User: The target is a fungal (saccharomyceta) protein similar to Altered inheritance of mitochondria protein 1, with this sequence: MLRLYRSFSTTVRRLNLAPPAELDAQELHVFKKLNAALEPTRLQVQDISGGCGSMYAIEIASSKFKGIPMVKQHRLVNEVIAEEIKTWHGVRLTTKAD

The starting binder is a nanobody: EVQLVESGGGLVEAGGSLRLSCVASGLTSSIKIMAWFRQVPGQEREFVSHIFWRSEVTYYADSVKGRFTISRDNAKNAMYLQMNELKPDDTAVYYCAARNNYYGPATRPENYQFWGQGTQVTVSS

Here is the predicted structure of the unmutated complex.
């Protein structure tokens, strides 16, 4: 268990969350884009196509989702990463208002 | 390049309503987020409201939430700000702003590349 140093105290201006060290280049790109746009409290981006870059799972929790229905929450995420999604075969998207 | 033109400002009594319009032209397909900011002389521009252009998801400053409504008309490349229950503290020059990316907080004026010239709103008591 890691009570790991959180970047929340050292790199606050651009990112709400520190990206996990193990993200590949595309995962990191998508992570940074969503983090900057939606200021999430929890964000997970994972290539679930075995590294092929064609299928992604995204879990995101944000106060920006409060008061809007899940369809609109998903639309907002899709808008932010529309250019990336065009190159994917699919995305599994989980949003939560918090 | 994007050009923004505001209209609809004016003088209104406290408790009244006003509707601002902002029409965008030029490279409008690049627009990602549009916003309203306001400024009182001698103060910094203050965030009022913003809208994600495609999803139409909206956000408001606490001081205007419940009284102001931001919306868009895709056919006219226009954004509106319906201002109800106006108060003297709402007196300011209102600016339309647009940005072509999603990076950085949408509440900060420095993150917007395109600006209108502003329209004066004056609320008398």
């Amino acid at each position: 268990m890691l009570r790991l140093y959180r970047s929340f105290s050292t790199t606050v201006r651009r990112l709400n969350l520190a990206p996990p060290a193990e993200l590949d280049a595309q995962e990191l790109h998508v992570f940074k884009k969503l983090n900057a746009a939606l200021e999430p409290t929890r964000l997970q981006v994972q290539d679930i196509s075995g590294g092929c870059g064609s299928m992604y799972a995204i879990e995101i929790a944000s106060s920006k989702f409060k008061g809007i229905p899940m369809v609109k929450q998903h639309r907002l995420v899709n808008e932010v990463i529309a250019e990336e999604i065009k190159t994917w075969h699919g995305v599994r998207l989980t949003t939560k208002a918090d | 390049e994007v050009q923004l033109v505001e209209s609809g400002g004016g003088l209104v009594e406290a408790g009244g309503s006003l509707r601002l319009s902002c029409v965008a032209s030029g490279l409008t397909s690049s627009i990602k987020i549009m916003a309203w900011f306001r400024q009182v002389p001698g103060q910094e521009r203050e965030f009022v409201s913003h809208i994600f252009w495609r999803s139409e998801v909206t956000y408001y400053a606490d001081s205007v939430k419940g009284r102001f409504t931001i919306s868009r008309d895709n056919a006219k490349n226009a954004m509106y700000l319906q201002m109800n229950e106006l108060k003297p503290d709402d007196t300011a020059v209102y600016y339309c702003a647009a940005r072509n990316n999603y990076y950085g907080p949408a509440t900060r004026p420095e993150n917007y590349q395109f600006w209108g010239q502003g329209t004066q709103v004056t609320v008398s008591s």

Where do they meet?

Expert: The site is mostly helical, taking in target Lys33 to Glu39 and a stretch from Lys64 to Glu83. In the binder's CDR2, Phe52 rests on target Leu76 and Glu79, Ser55 hydrogen bonds to Glu79, and Tyr59 engages Lys64. In CDR3, Tyr102 meets Glu79 and Val80. Numbering is sequential along each chain, not by an antibody scheme. Every structure and outcome here is computed, with nothing measured in an assay.

User: Each mutant builds on the parent sequence, the best design so far. What does Phe52Val+Tyr59Val+Tyr102Ile do?

Expert: Predicted affinity decreases sharply, and no reliable binding mode emerges. Smaller branched side chains replace the rings that cover target Leu76, Lys64 and Val80, and both tyrosine hydroxyls go. The loss cannot be assigned to any one edit.

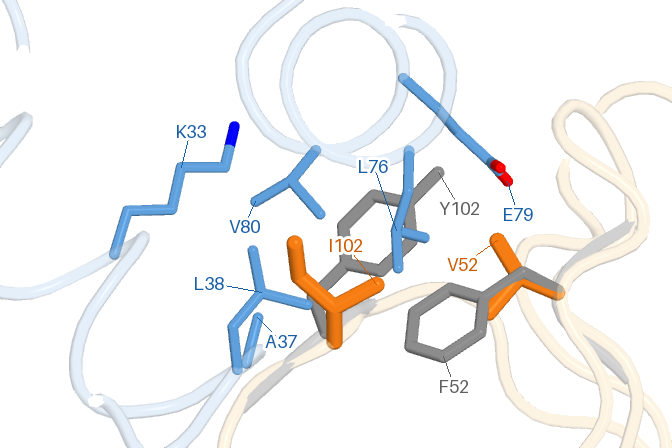
Tyr102Ile and Phe52Val, overlaid on the parent's pose near target Leu76, Glu79 and Val80, with old side chains gray, new ones orange and target residues blue. Only one of the repeated predictions is pictured each time, with dashes for its possible hydrogen bonds; the description keeps to bonds found in a majority of the models.

User: And Tyr59Ile alone?

Expert: It is predicted to be very harmful, leaving the binder's placement uncertain. Tyr59 lies against target Lys64 and hydrogen bonds to its backbone. Isoleucine is shorter and has no hydroxyl, so hydrophobicity alone is probably insufficient here.

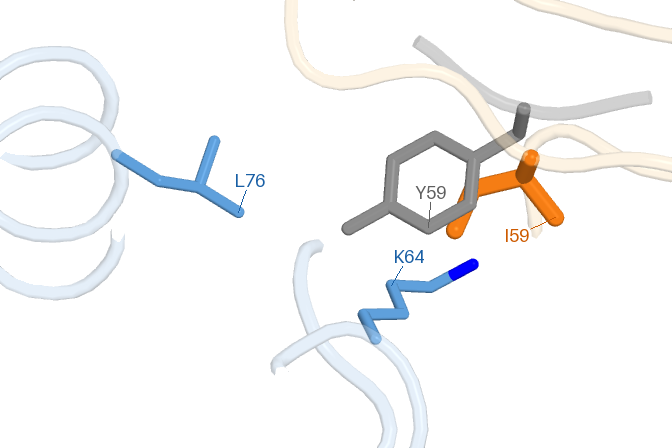
Tyr59Ile with target Lys64 and Leu76.

User: What about Ser55Leu, also in CDR2?

Expert: Predicted affinity increases, and this becomes the parent sequence. Serine touches target Arg75 and hydrogen bonds to Glu79. Leucine gives up those bonds but lies across Arg75, Leu76 and Glu79, with a backbone hydrogen bond to Lys72. Binder Arg54 meanwhile trades its backbone bond to Glu79 for a salt bridge. Leucine likely suits the nonpolar surface formed by Leu76 and the carbon stems of its charged neighbors.

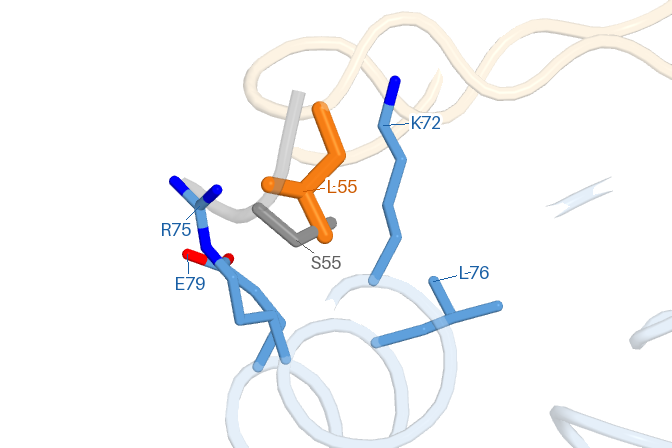
Ser55Leu with target Lys72, Arg75, Leu76 and Glu79.

User: How does Leu55Pro+Tyr59Asp+Tyr102Lys fare?

Expert: This mutant is predicted to be severely harmful and has no dependable docked structure. Proline constrains the CDR2 backbone, while charged residues replace the rings lying on target Lys64 and Val80. Any of these could be responsible.

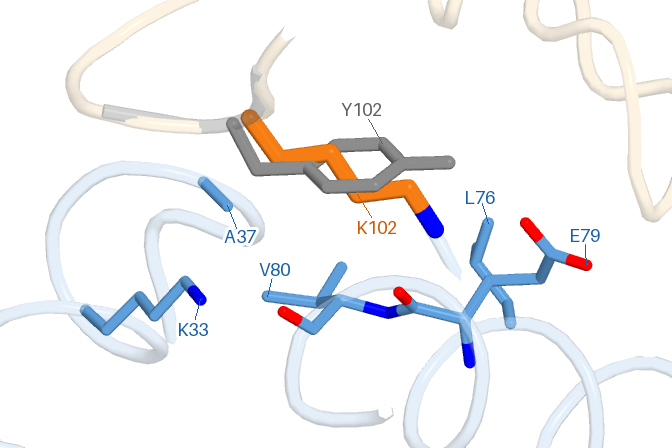
Tyr102Lys, overlaid on the parent's pose near target Leu76, Glu79 and Val80.

User: And Arg54Thr+Tyr102Arg+Pro105Ala?

Expert: There is a large decrease in predicted affinity, and the complex is no longer modelled with confidence. The edits remove Arg54's salt bridge to target Glu79, Tyr102's ring beside Val80, and a proline that grazes Ala36 and Glu39. A new arginine near Glu79 apparently cannot compensate.

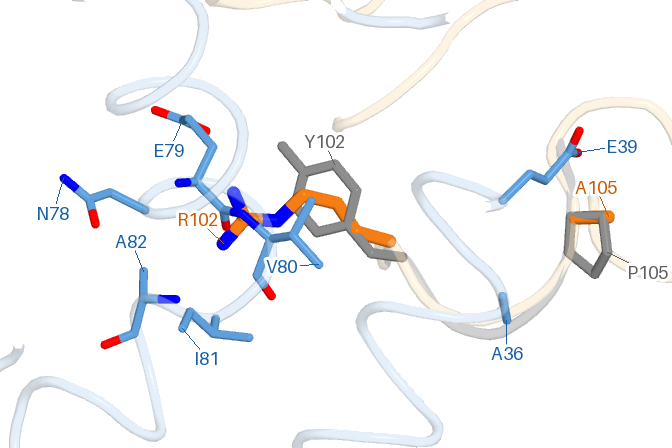
Tyr102Arg and Pro105Ala, overlaid on the parent's pose near target Ala36, Glu39, Glu79 and Val80.

User: What happens with Arg54Gly?

Expert: It is predicted to be harmful. The salt bridge to target Glu79 disappears, and glycine makes no lasting contact. Binder Leu55 also loses its bond to Lys72 and its contact with Glu79, suggesting that arginine helps seat this version of the loop.

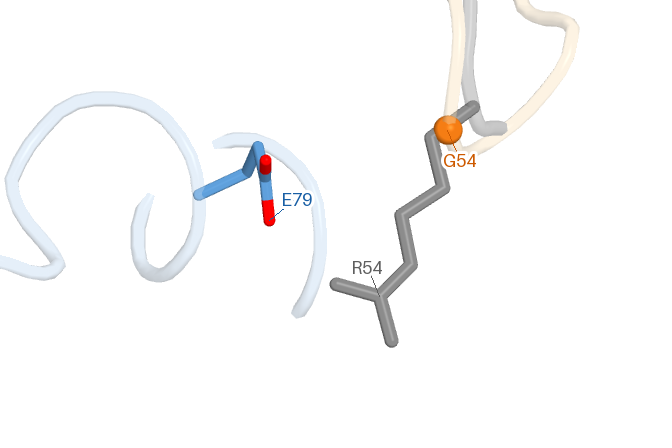
Arg54Gly with target Glu79.

User: What about Tyr102Thr+Tyr103Leu+Gly104Thr in CDR3?

Expert: Predicted affinity decreases steeply, with no trustworthy placement on the target. In the parent, Tyr102 engages target Glu79 and Val80, Tyr103 leans on Lys33, and Gly104 skims Ala36. Losing the rings or crowding Ala36 could each contribute.

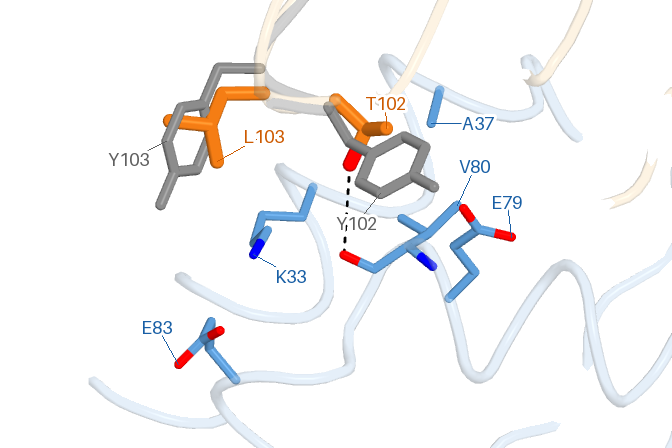
Tyr102Thr and Tyr103Leu with target Lys33, Ala37, Glu79 and Val80.

User: How about Leu55Arg?

Expert: The edit is predicted to be very harmful, and the binding mode becomes uncertain. Although target Glu79 is nearby, leucine also sits by Lys72, Arg75 and Leu76. Arginine probably brings positive charge too close to the basic residues while fitting the nonpolar patch poorly.

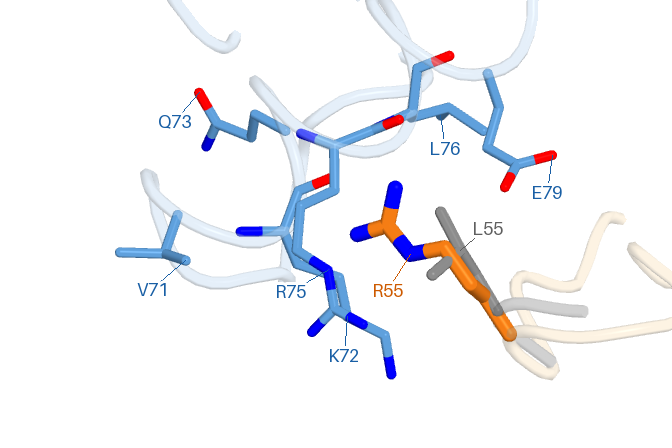
Leu55Arg, overlaid on the parent's pose near target Lys72, Arg75, Leu76 and Glu79.

User: What does Gly104Pro do?

Expert: Predicted affinity decreases. Proline brushes target Ala36 just as glycine does, but the binder shifts. Its His50 gains a hold on Lys64 and Phe52 reaches Leu38, while Tyr59 loses its bond to the Lys64 backbone. Proline may force an unfavorable shape on CDR3.

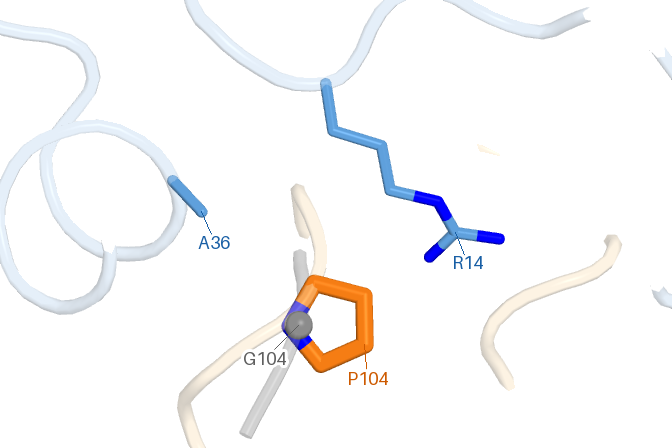
Gly104Pro with target Arg14 and Ala36.

User: And Arg99Gln+Tyr112Phe?

Expert: The pair is predicted to be helpful and is carried forward. Neither CDR3 position holds a steady target contact before or after, so the effect is presumably indirect. Binder Tyr102 leaves target Glu79 for Lys33 and Ala37, His50 hydrogen bonds to Lys64, and Leu55 loses its bond to Lys72.

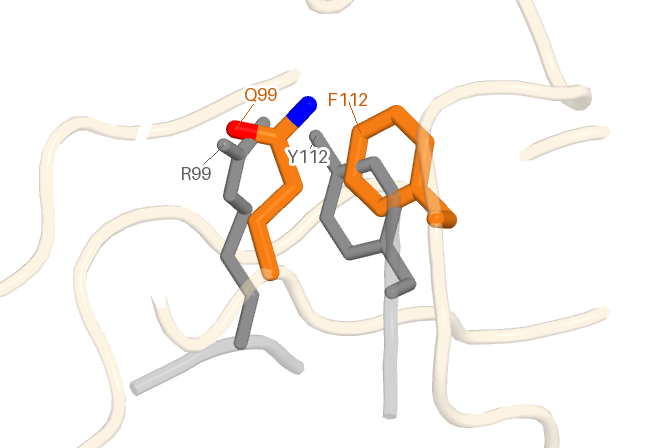
Arg99Gln and Tyr112Phe, with no target residue close enough to draw.

User: What comes of Ile33Gly+Tyr103Thr+Thr107Ser?

Expert: Predicted affinity increases, making this the parent sequence. Binder positions 33, in CDR1, and 107 have no persistent target contact, and position 103 only grazes Ala36 with either residue. His50 loses its bond to Lys64. The contacts do not explain the gain.

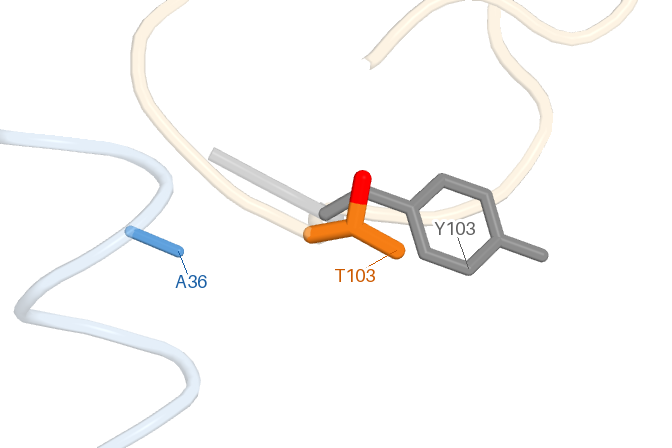
Tyr103Thr with target Ala36.

User: What about Tyr59Asn+Thr103Val+Gly104Phe?

Expert: Together they are predicted to be strongly harmful. Asn59 still hydrogen bonds to target Lys64, but Tyr59's bond to the backbone is gone, and Val103 slips away from Ala36. Phe104 settles on Ala36, Ala37 and Val80 as the binder shifts and Tyr102 leaves Ala37 and Val80 for Glu79. The new ring may be displacing Tyr102, though its effect is not isolated.

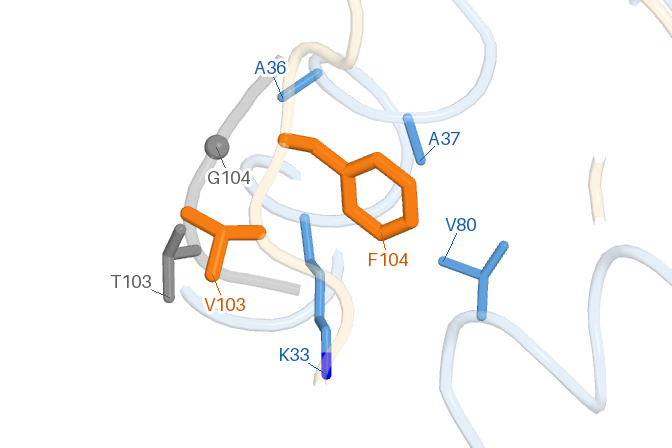
Gly104Phe and Thr103Val near target Ala36, Ala37 and Val80, with the old binder overlaid on the new pose.

User: How does Arg54Gly behave on this parent sequence?

Expert: Predicted affinity decreases greatly. Arginine's salt bridge and packing with target Glu79 give way to a backbone hydrogen bond. Binder Lys32 gains a salt bridge to Glu83, which seemingly does not cover the loss.

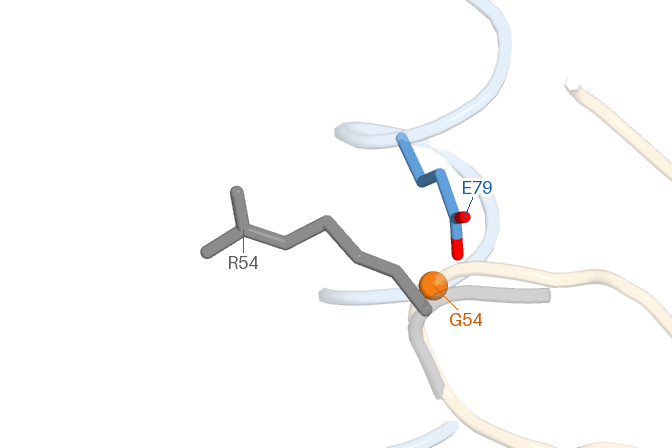
Arg54Gly with target Glu79.

User: And Arg54Gly+Asn100Thr?

Expert: This is predicted to be harmful, though less so than Arg54Gly alone. Glycine again replaces the salt bridge with a backbone bond to target Glu79, and binder Leu55 now bonds there through its backbone too. Position 100 has no steady contact either way, so any cushioning from threonine is probably indirect.

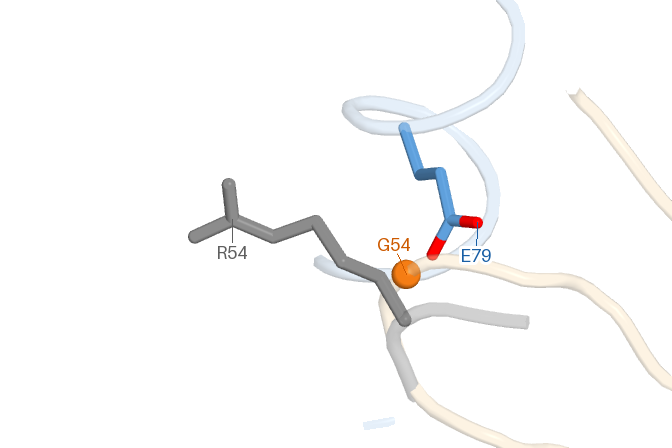
Arg54Gly with target Glu79.

User: What does Gly104Tyr do?

Expert: A large decrease in predicted affinity follows, with no convincing bound arrangement. Glycine only skims target Arg14 and Ala36. Since proline and a mutant carrying phenylalanine also fare poorly, this position likely needs glycine's small size or backbone freedom.

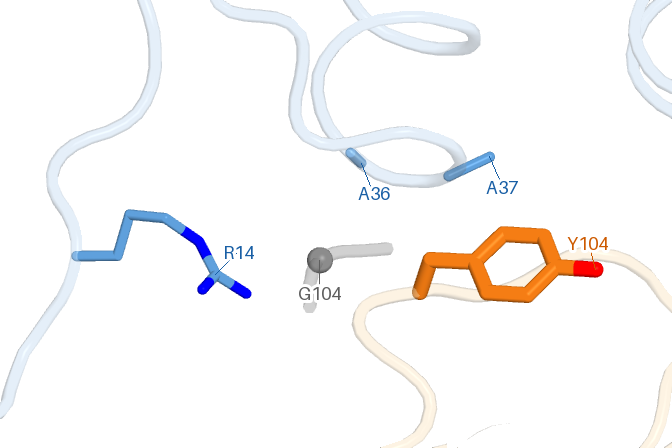
Gly104Tyr with target Arg14, Ala36 and Ala37.

User: What about Arg54Gly+Leu55Ile+Glu56Gly?

Expert: The combination is predicted to be helpful and becomes the parent sequence. Ile55 keeps leucine's contacts with target Arg75, Leu76 and Glu79 and extends to Lys72. Arg54's salt bridge goes, but the backbones of Gly54 and Ile55 both hydrogen bond to Glu79, and binder Lys32 pairs with Glu83. Position 56 has no steady contact before or after.

Arg54Gly alone is unfavorable despite the same Lys32 salt bridge, so its neighbors matter. Flanking glycines may let isoleucine seat more closely, though the roles of Ile55 and Gly56 cannot be separated.

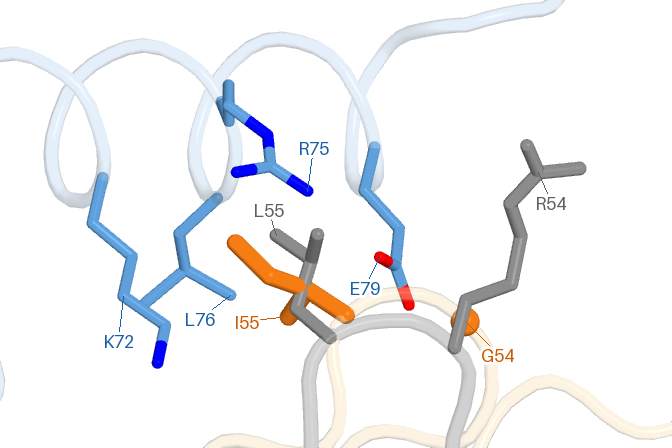
Leu55Ile and Arg54Gly with target Lys72, Arg75, Leu76 and Glu79.

User: And Gly54Arg+Ile55Ser+Asn101Thr?

Expert: Predicted affinity decreases sharply. The binder shifts, with Arg54 touching target Glu79 but forming no salt bridge, and position 101 makes no steady contact. Both CDR2 residues hydrogen bond to Glu79, yet isoleucine's packing across Lys72, Arg75, Leu76 and Glu79 is lost. That is a plausible cause, consistent with leucine outperforming serine earlier.

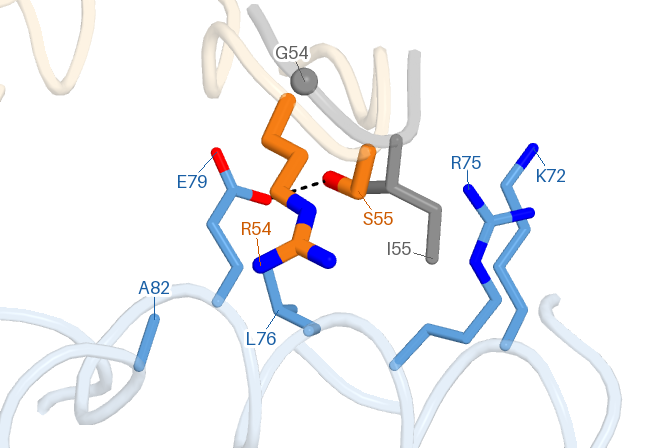
Ile55Ser and Gly54Arg with target Lys72, Arg75, Leu76 and Glu79.

User: What about Glu110Asp in CDR3?

Expert: It is predicted to be harmless, with essentially no change, and the parent sequence stays. Glutamate has no steady contact, whereas aspartate forms a salt bridge to target Arg14. Such a pair may gain little if water competes for both charges.

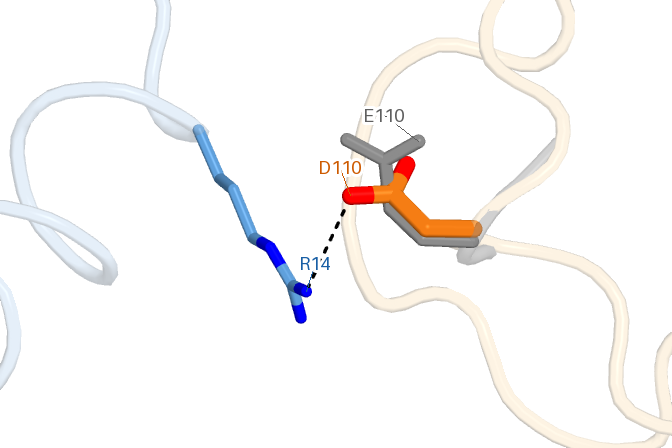
Glu110Asp with target Arg14.

User: Which design is best overall?

Expert: It carries Ile33Gly+Arg54Gly+Ser55Ile+Glu56Gly+Arg99Gln+Tyr103Thr+Thr107Ser+Tyr112Phe, with a confidently modelled interface and predicted affinity far above the start.

Its sequence is: EVQLVESGGGLVEAGGSLRLSCVASGLTSSIKGMAWFRQVPGQEREFVSHIFWGIGVTYYADSVKGRFTISRDNAKNAMYLQMNELKPDDTAVYYCAAQNNYTGPASRPENFQFWGQGTQVTVSS

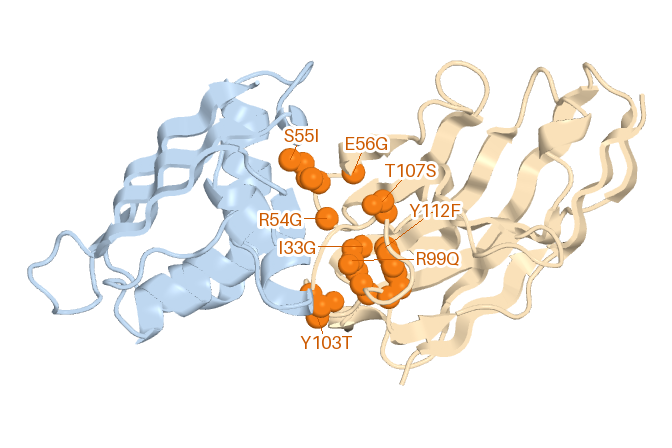
The whole final complex, with the target pale blue, the binder pale orange and side chains that differ from the start as orange spheres.

User: So what does this target want from a binder?

Expert: The predictions favor an aliphatic side chain at binder position 55, covering target Leu76 and the stems of Lys72, Arg75 and Glu79. With Ile55 and Gly56, glycine works at 54 and the loop's backbone bonds to Glu79. With Leu55 and Glu56, arginine at 54 is preferred.

They also favor keeping Tyr59 against target Lys64 and its backbone. Phe52 covers Leu38 and Leu76, Tyr102 covers Lys33, Ala37 and Val80, and Pro105 rests on Glu39, although none of these is edited alone. Binder Lys32 adds a salt bridge to Glu83 whose own value is untested.

The predictions disfavor arginine or a return to serine at 55, isoleucine at 59, and bulky or rigid replacements for Gly104. An added salt bridge does not guarantee higher predicted affinity, while edits away from the contact surface can raise it, so each edit needs judging alongside its neighbors.